# Editing a minibinder against a DUF7691 domain, one design at a time

The target is a DUF7691 domain-containing protein from Pseudoalteromonas.

Target sequence: MGYGVVPFRMDLDLLSSILGPKNAKKGSYEVMFGILKSSLAGLDDQFEIEDGWLPATDILSLFLNGGTPQIAGNCTKHWYVIERIIQVFGVKLNNNNWYPSDAVDVFYDYDEFKIYKVDREGEIKIGLPDDFPIVFSLERKDFSKALKNIGSCDISVDQKMQFESWIADSDKANNDLILYYY

Starting binder sequence: SDWPKEILDIVEEFFDTGDFEKATSKLEELAEEFLGSDASEEELEDFKIVYAFVMVLMEKQDAERREREQQQQQ

Predicted complex (target, then binder):
């Protein structure tokens, strides 16, 4: 029983248009909330209102209305809501060689892996979780740099090959890469 | 002109039936009807954004379904 990297591919422009303040007209809000509401199932059981957490639907509403998430508080639940959005609109990639694994530390070493960044411009500021999840994003313009750096890391050949497959799949789809660690 | 509800109905039916061609045909009909209306430039942009999101979602689900069916036929 260990921690691991959960990779997703998604267009960061698509993600940031869901989360950002340049969005939400009435029609877009109604459709997006309707599509995403069911994906939040189970989050209120893990992060209970009685412990001071907002309902997951309230967190989703904050994102869809272009609101700034609560910055001064613990945003652990917010980052799991973001993962649910990514599960719906993005694609989870195979992580058999990265779970369980503590190799997440390699992503801290290279500046193309942006921690807690959901948009290309850095305009969306979301508060940090207490501990997990740790979240990195890698824009597709930096895929070549990431391949070189990860390829020379002290991690297994299988982990390097799987990372290469994440990049290949994401590049083919014209997507970016998002990495959750928990 | 309750187009957001019409889109949600199309998406829900798609999730229930898996009929991607029917869902995209209904979306295209709705888009043609909307383009022929006197909608504002702002409402048209709102519709285009939603259309793009819904297409990404449905294409993803259809591709995953086709891959599962191919693997089961091996």
């Amino acid at each position: 029983m260990g921690y691991g990297v959960v990779p997703f591919r998604m267009d960061l422009d698509l993600l940031s248009s869901i989360l950002g303040p340049k969005n939400a007209k009435k029609g877009s809000y109604e459709v997006m909330f309707g599509i995403l509401k069911s994906s939040l199932a189970g989050l209120d059981d893990q992060f209970e209102i009685e412990d001071g957490w907002l309902p997951a639907t309230d967190i989703l509403s904050l994102f869809l209305n272009g609101g700034t998430p609560q910055i001064a508080g613990n945003c652990t639940k917010h980052w799991y809501v973001i993962e649910r959005i990514i599960q719906v609109f993005g694609v989870k990639l195979n992580n058999n060689n990265w779970y369980p694994s503590d190799a997440v530390d390699v992503f801290y070493d290279y500046d193309e892996f942006k921690i807690y960044k959901v948009d290309r411009e850095g305009e969306i500021k979301i508060g940090l979780p207490d501990d997990f999840p740790i979240v990195f994003s890698l824009e597709r313009k930096d895929f070549s740099k990431a391949l070189k750096n990860i390829g020379s890391c002290d991690i297994s050949v299988d982990q390097k090959m799987q990372f290469e497959s994440w990049i290949a799949d994401s590049d083919k789809a014209n997507n970016d890469l998002i990495l959750y660690y928990y | 002109s309750d187009w957001p509800k019409e889109i949600l109905d199309i998406v829900e039916e798609f999730f229930d039936t898996g009929d991607f061609e029917k869902a995209t045909s209904k979306l295209e009909e709705l888009a043609e009807e909307f383009l022929g209306s006197d909608a504002s430039e702002e409402e048209l942009e709102d519709f285009k954004i939603v259309y793009a999101f819904v297409m990404v979602l449905m294409e993803k689900q259809d591709a995953e379904r086709r891959e599962r069916e191919q693997q089961q036929q091996q």

Everything below, structures and outcomes alike, is computed: none of these binders has been made or tested, and every statement about binding is a prediction.

## 1. D46->H

Q: D46 sits on the binder's third helix. Its side chain hydrogen-bonds to the backbone of the target's G27 and S28 and to the S28 side chain, and it also rests against K25. The edit is D46->H. Does this variant retain less affinity for the target than the starting design, which is the best design so far?

A: Yes, it is predicted to retain far less. H46 still lies against the target's K25, but the hydrogen bonds to G27 and S28 are gone, as is the contact between the binder's L8 and the target's E30. The likely reason is the loss of those hydrogen bonds, which the carboxylate made and the histidine does not replace. The starting design stays the best so far.

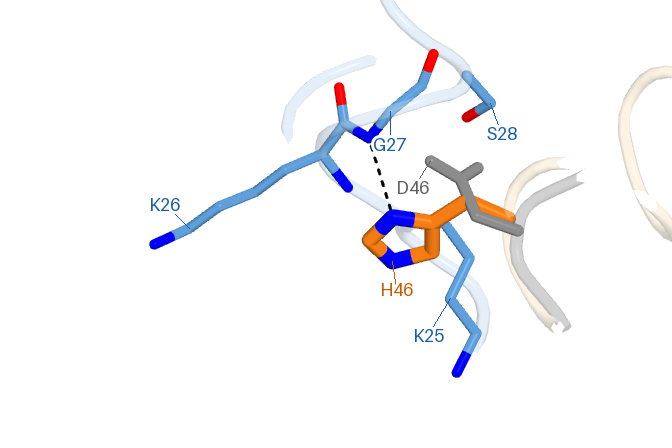
D46->H on the binder, with the old side chain in gray, the new one in orange and the target's K25, K26, G27 and S28 in blue. Dashes in these pictures mark polar contacts in a single prediction; only those that persist from model to model count as bonds in the text.

## 2. I49->Y

Q: I49, also on the third helix, only grazes the target's S28. Suppose someone swapped in I49->Y. Would that be an upgrade for binding?

A: Yes, a predicted upgrade. Y49 hydrogen-bonds to S17 of the target, both to its backbone and to its side chain, and lies against S17 and S28. Elsewhere, the binder's E42 picks up a salt bridge with the target's K25. A plausible reason is that tyrosine brings both size and a polar hydroxyl to a serine-lined patch where isoleucine offered neither hydrogen bonds nor much contact. This edit is carried forward.

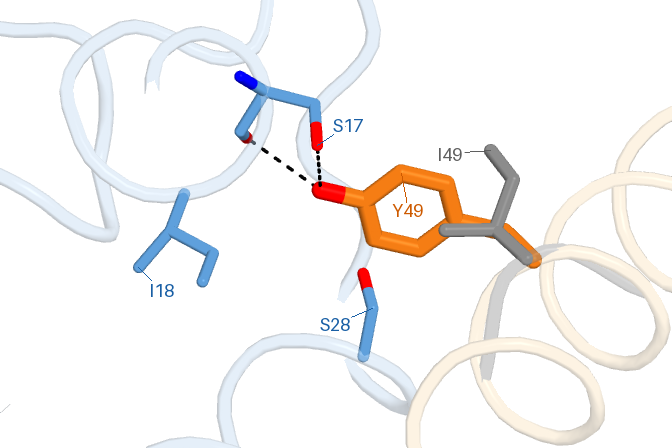
I49->Y on the binder, beside the target's S17, I18 and S28.

## 3. V50->A

Q: V50 is the next residue along the third helix, and it touches the target's S28 and V31. The edit trims it: V50->A. Does this variant enhance binding of the binder to the target?

A: Yes, the model expects it to enhance binding. A50 keeps contact with both S28 and V31, while the salt bridge between the binder's E42 and the target's K25 disappears. The gain therefore comes despite a lost contact. It may be that the smaller side chain suits a tight spot, though the contacts alone do not prove it. V50->A joins the best design so far.

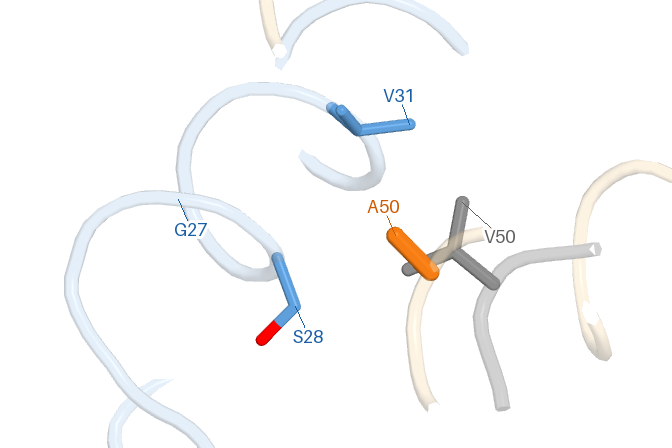
V50->A on the binder, beside the target's G27, S28 and V31.

## 4. P4->E

Q: P4, on the binder's first helix, rests against the target's G27 and E30. The edit is P4->E. Does the variant bind the target less well than the best design so far?

A: Yes, much less well, by prediction. E4 still reaches G27 and E30 and adds a contact with V31, but it also places a negative charge close to the target's E30, which is negative too. That repulsion is the likely cost. The binder's D2, previously the like charge near E30, no longer sits close to it. The edit is dropped.

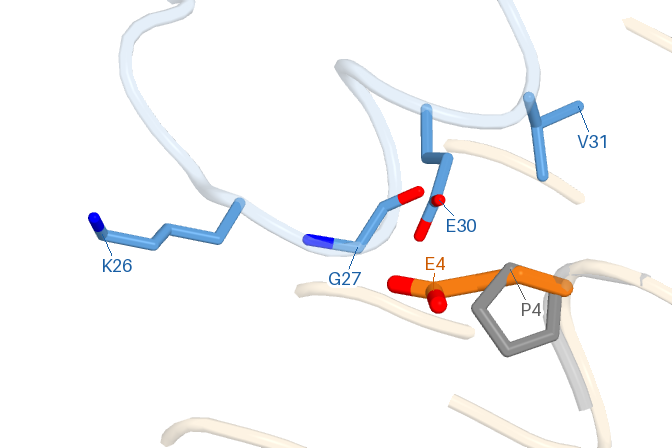
P4->E on the binder, beside the target's K26, G27, E30 and V31.

## 5. W3->L

Q: W3, one residue earlier on the first helix, lies against the target's G27. The edit is W3->L. Does it give this binder better affinity for the target than the best design so far has?

A: No, far poorer affinity is predicted. L3 makes no lasting contact with the target, and the binder's L57 also loses its contact with the target's V88. Leucine is hydrophobic but smaller than tryptophan, so it probably cannot fill the same space over G27. W3 stays.

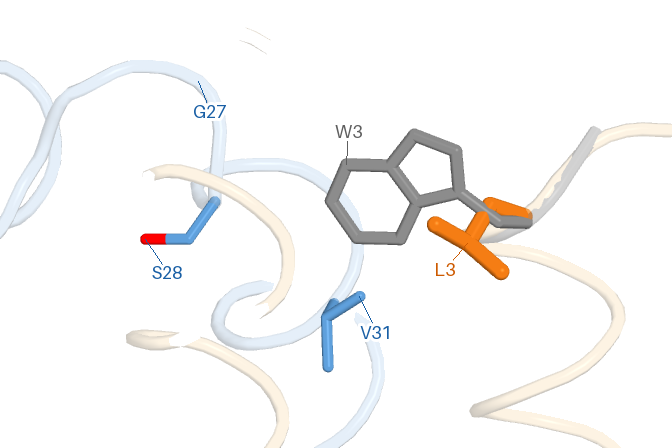
W3->L on the binder, beside the target's G27, S28 and V31.

## 6. V11->F

Q: V11, further along the first helix, comes only marginally near the target's I35. The edit is V11->F. Explain whether this variant gains or loses affinity for the target compared with the best design so far.

A: It loses affinity, according to the prediction. Yet F11 makes a fuller contact with I35 than V11 did, so the contacts do not explain the result. It is a useful reminder that more touching is not always better. V11 is kept.

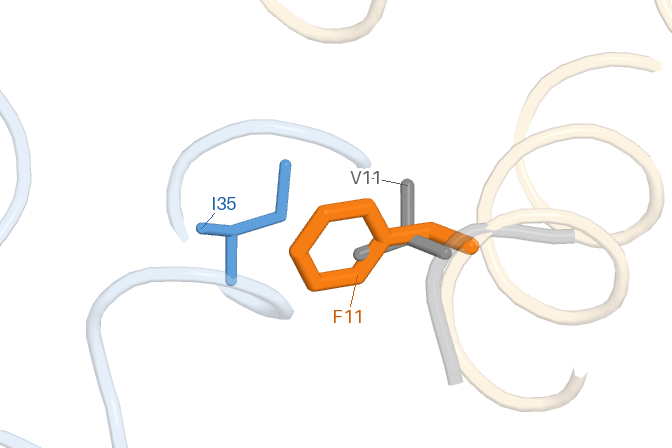
V11->F on the binder, beside the target's I35.

## 7. Y49->P with E64->D

Q: Two edits arrive together, both on the third helix. Y49 lies against the target's P21 in the current model, and E64 is only marginally near V91. The edits are Y49->P and E64->D. Does the double variant retain less affinity for the target than the best design so far?

A: Yes, it is predicted to retain less. P49 makes only slight contact with the target's S28. D64, by contrast, gains a salt bridge with the target's R9 and a contact with V91. Around them, the binder's D46, F53 and L57 lose contacts with S28, S17 and V88 respectively, although the backbone of D46 gains a hydrogen bond to S28. Proline tends to disturb a helix, which may outweigh the new salt bridge, but this pair cannot be separated. Neither edit is kept.

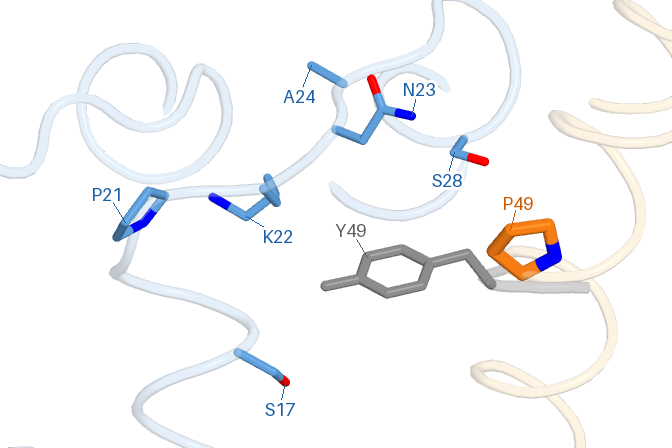
Y49->P on the binder, beside the target's S17, P21, K22, N23, A24 and S28.

## 8. L8->H with L57->M

Q: L8 on the first helix touches the target's V31 and G34, while L57 on the third helix touches I35, V88 and F89. Suppose someone swapped in L8->H and L57->M together. Would that be an upgrade for binding?

A: No, a predicted downgrade. H8 holds no steady contact with the target, and M57 keeps I35 and F89 but gives up V88. The binder's V56 gains F89, while F53 loses S17 and K60 loses F89. Swapping a greasy leucine for a more polar histidine beside V31 is a likely part of the problem, but the share owed to each edit is unknown. Both are left out.

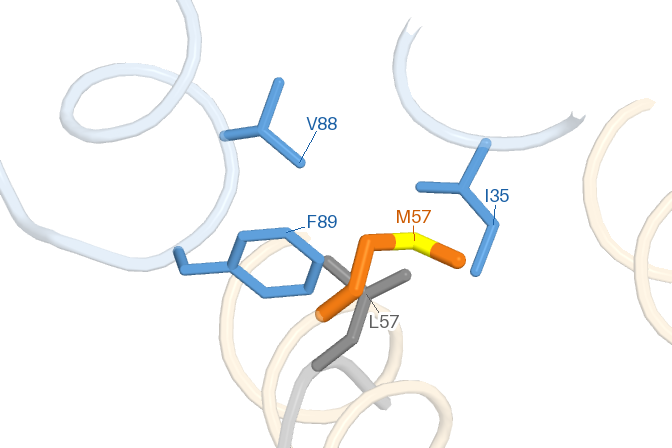
L57->M on the binder, beside the target's I35, V88 and F89.

## 9. A52->K with V54->T

Q: Another pair on the third helix. A52 has no steady contact with the target, and V54 only skims V31 and I35. The edits are A52->K and V54->T. Does the double variant enhance binding of the binder to the target?

A: Yes, enhanced binding is predicted. K52 now lies against the target's L14, while T54 skims V31 and I35 just as V54 did. The binder's Y49 gains M32, though F53, L57 and K60 each lose a contact. Lysine's long carbon chain can cover a leucine, which may help, but no variant tests either edit alone. Both are carried forward.

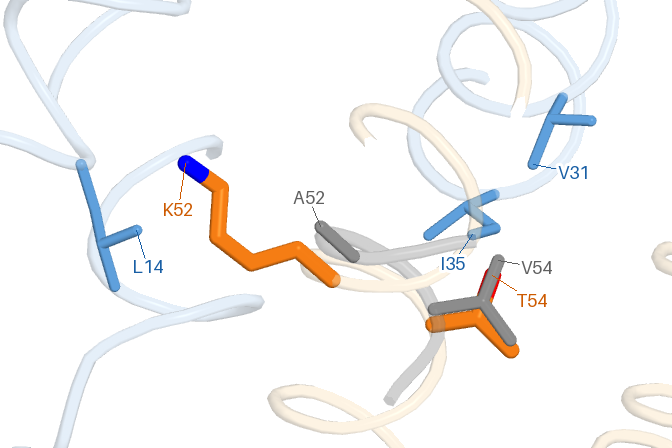
A52->K and V54->T on the binder, beside the target's L14, V31 and I35.

## 10. A50->L

Q: Position 50 returns, this time growing larger. A50 touches the target's S28 and V31, and the edit is A50->L. Does the variant bind the target less well than the best design so far?

A: Yes, far less well, by prediction. L50 keeps S28 and V31 and adds M32, but the first helix loses ground: P4 no longer touches the target's E30, and I7 no longer touches V31. The likely reading is that the bulkier side chain crowds the interface. A50 stays.

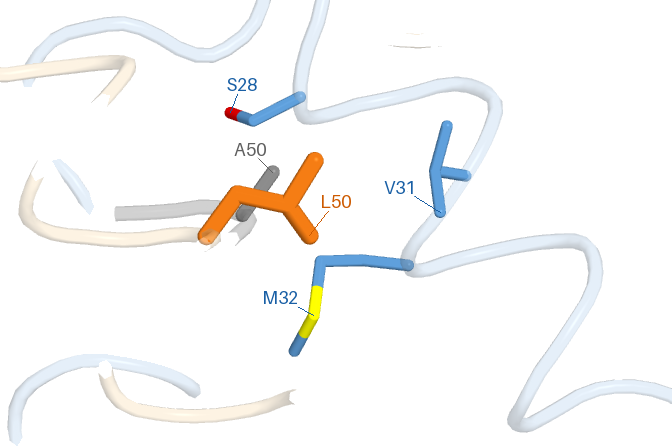
A50->L on the binder, beside the target's S28, V31 and M32.

## 11. W3->T

Q: W3 still covers the target's G27. The edit is W3->T. Does it give this binder better affinity for the target than the best design so far has?

A: No, poorer affinity is predicted. T3, like leucine at this position, has no steady contact with the target. Threonine is small and probably cannot reach what the large aromatic ring covered. W3 is kept.

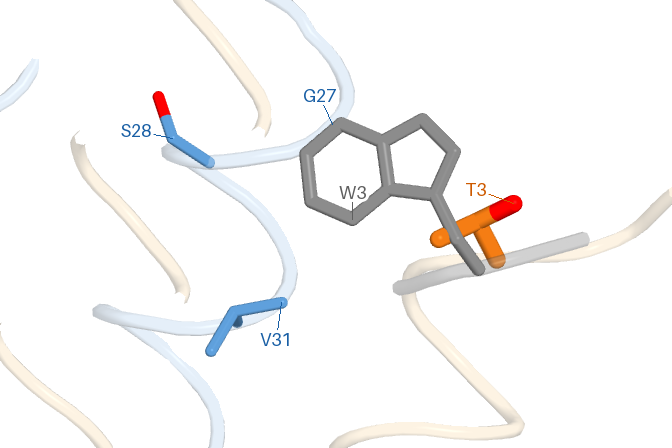
W3->T on the binder, beside the target's G27, S28 and V31.

## 12. Y49->A

Q: Y49 hydrogen-bonds to the backbone of the target's S17 and touches S17, S28 and M32. The edit is Y49->A. Explain whether this variant gains or loses affinity for the target compared with the best design so far.

A: It loses affinity in the prediction. A49 only brushes S28. The binder's K52 also loses L14, and F53 trades F89 for S17. Alanine has neither the size nor the polar group to replace what tyrosine did, which probably accounts for the drop. Y49 stays.

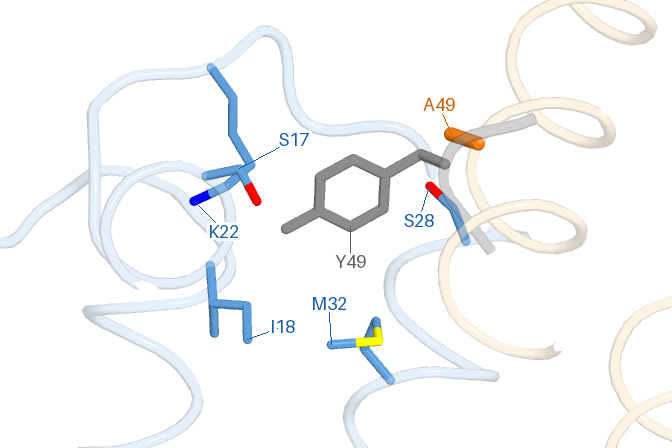
Y49->A on the binder, beside the target's S17, I18, K22, S28 and M32.

## 13. Y49->R

Q: The same tyrosine, with the same contacts, now meets a long, charged replacement: Y49->R. Does the variant retain less affinity for the target than the best design so far?

A: No, it is predicted to retain about the same. R49 still hydrogen-bonds to the backbone of the target's S17 and touches S28, though it gives up M32. The binder's K52 and V56 both lose L14, while F53 gains S17. Keeping the hydrogen bond to S17 may be what offsets the losses. With no clear gain, the best design so far keeps its tyrosine.

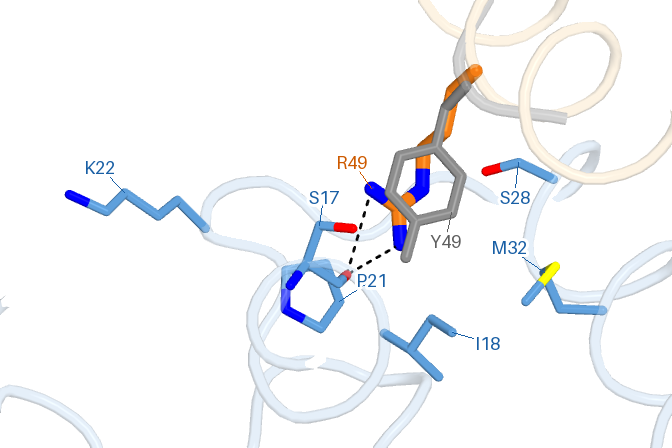
Y49->R on the binder, beside the target's S17, I18, P21, K22, S28 and M32.

## 14. Y49->I with F53->R

Q: Y49 makes the contacts described above, and F53, one turn along the third helix, sits among the target's L14, I18, M32 and F89. Suppose someone swapped in Y49->I and F53->R together. Would that be an upgrade for binding?

A: No, a predicted downgrade. I49 touches K25 and S28 but loses the hydrogen bond to S17. R53 makes its own hydrogen bonds to S17, yet keeps only I18 and M32 of its former neighbors. Putting a charge in a largely hydrophobic pocket is a likely cost, though the two edits cannot be told apart. Neither is kept.

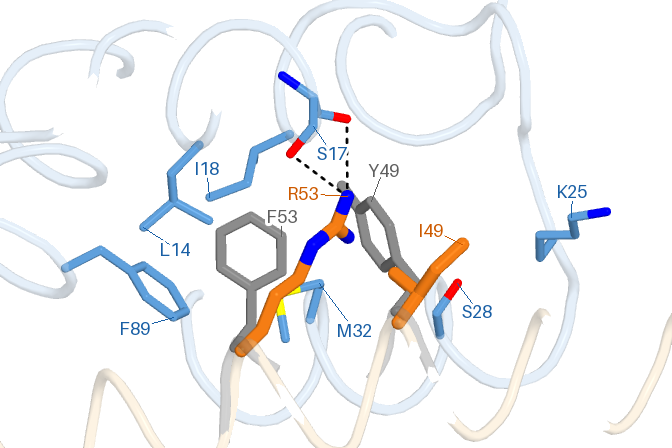
Y49->I and F53->R on the binder, beside the target's L14, S17, I18, K25, S28, M32 and F89.

## 15. E45->D

Q: E45, on the third helix, comes only marginally near the target's K25. The edit is E45->D. Does this variant enhance binding of the binder to the target?

A: No, binding is predicted to be essentially unaltered. D45 keeps the same marginal approach to K25. The charge is unchanged and the side chain is only slightly shorter, which fits the flat result. The best design so far keeps E45.

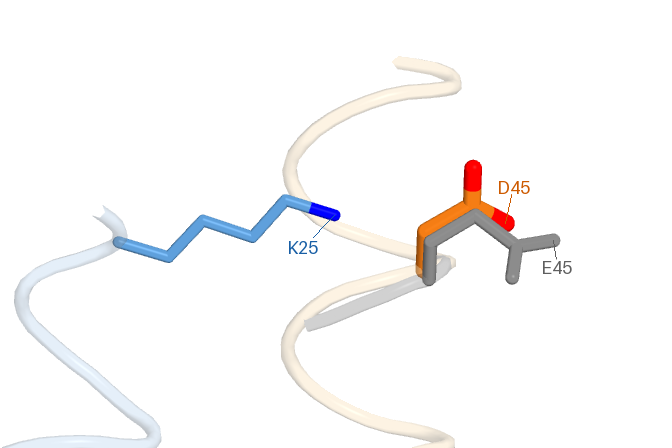
E45->D on the binder, beside the target's K25.

## The best design, and what this target wants

The overall best is the design reached with A52->K and V54->T, which also carries I49->Y and V50->A. It is predicted to bind far better than the starting design.

Best binder sequence: SDWPKEILDIVEEFFDTGDFEKATSKLEELAEEFLGSDASEEELEDFKYAYKFTMVLMEKQDAERREREQQQQQ

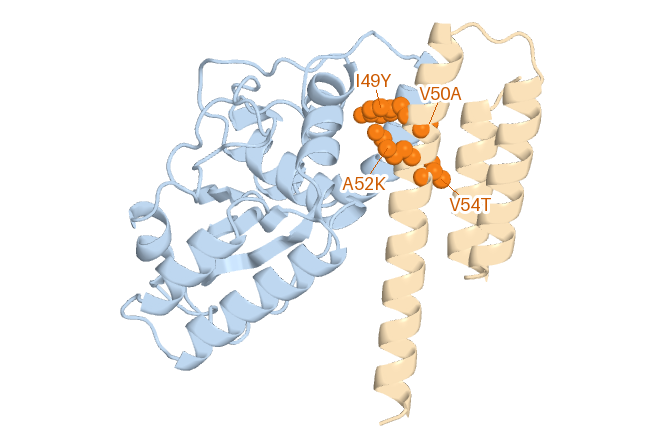
The whole modelled complex, with the target in pale blue, the binder in pale orange and the side chains that differ from the start shown as orange spheres.

The predictions favor a binder that lays two helices across the target's helical surface. On the first helix, position 3 wants a large aromatic: tryptophan covers G27, and both leucine and threonine lose that contact. Position 4 should avoid an acid, because E30 is close by. Position 8 appears to want a hydrophobic residue against V31 and G34, though histidine was tried there only alongside another edit. Position 11 does not welcome phenylalanine, for reasons the contacts leave open.

On the third helix, aspartate at 46 suits the hydrogen bonds offered by G27 and S28, and histidine does not replace it. Position 49 favors a long side chain that can hydrogen-bond to the backbone of S17: tyrosine and arginine come out about level, alanine falls short, and proline and isoleucine did poorly in paired edits. Position 50 wants to be small, with alanine ahead of both valine and leucine. Lysine at 52 may help by covering L14, but its effect is not separated from that of threonine at 54. Position 53 probably wants to stay hydrophobic among L14, I18, M32 and F89, again with the doubt of a paired edit. K60, never edited, hydrogen-bonds to the backbone of Q87, V88 and G90 in the final model, so it looks worth keeping.

Above all, the predictions warn against extra negative charge near E30, bulk at position 50, and judging an edit by how many contacts it adds.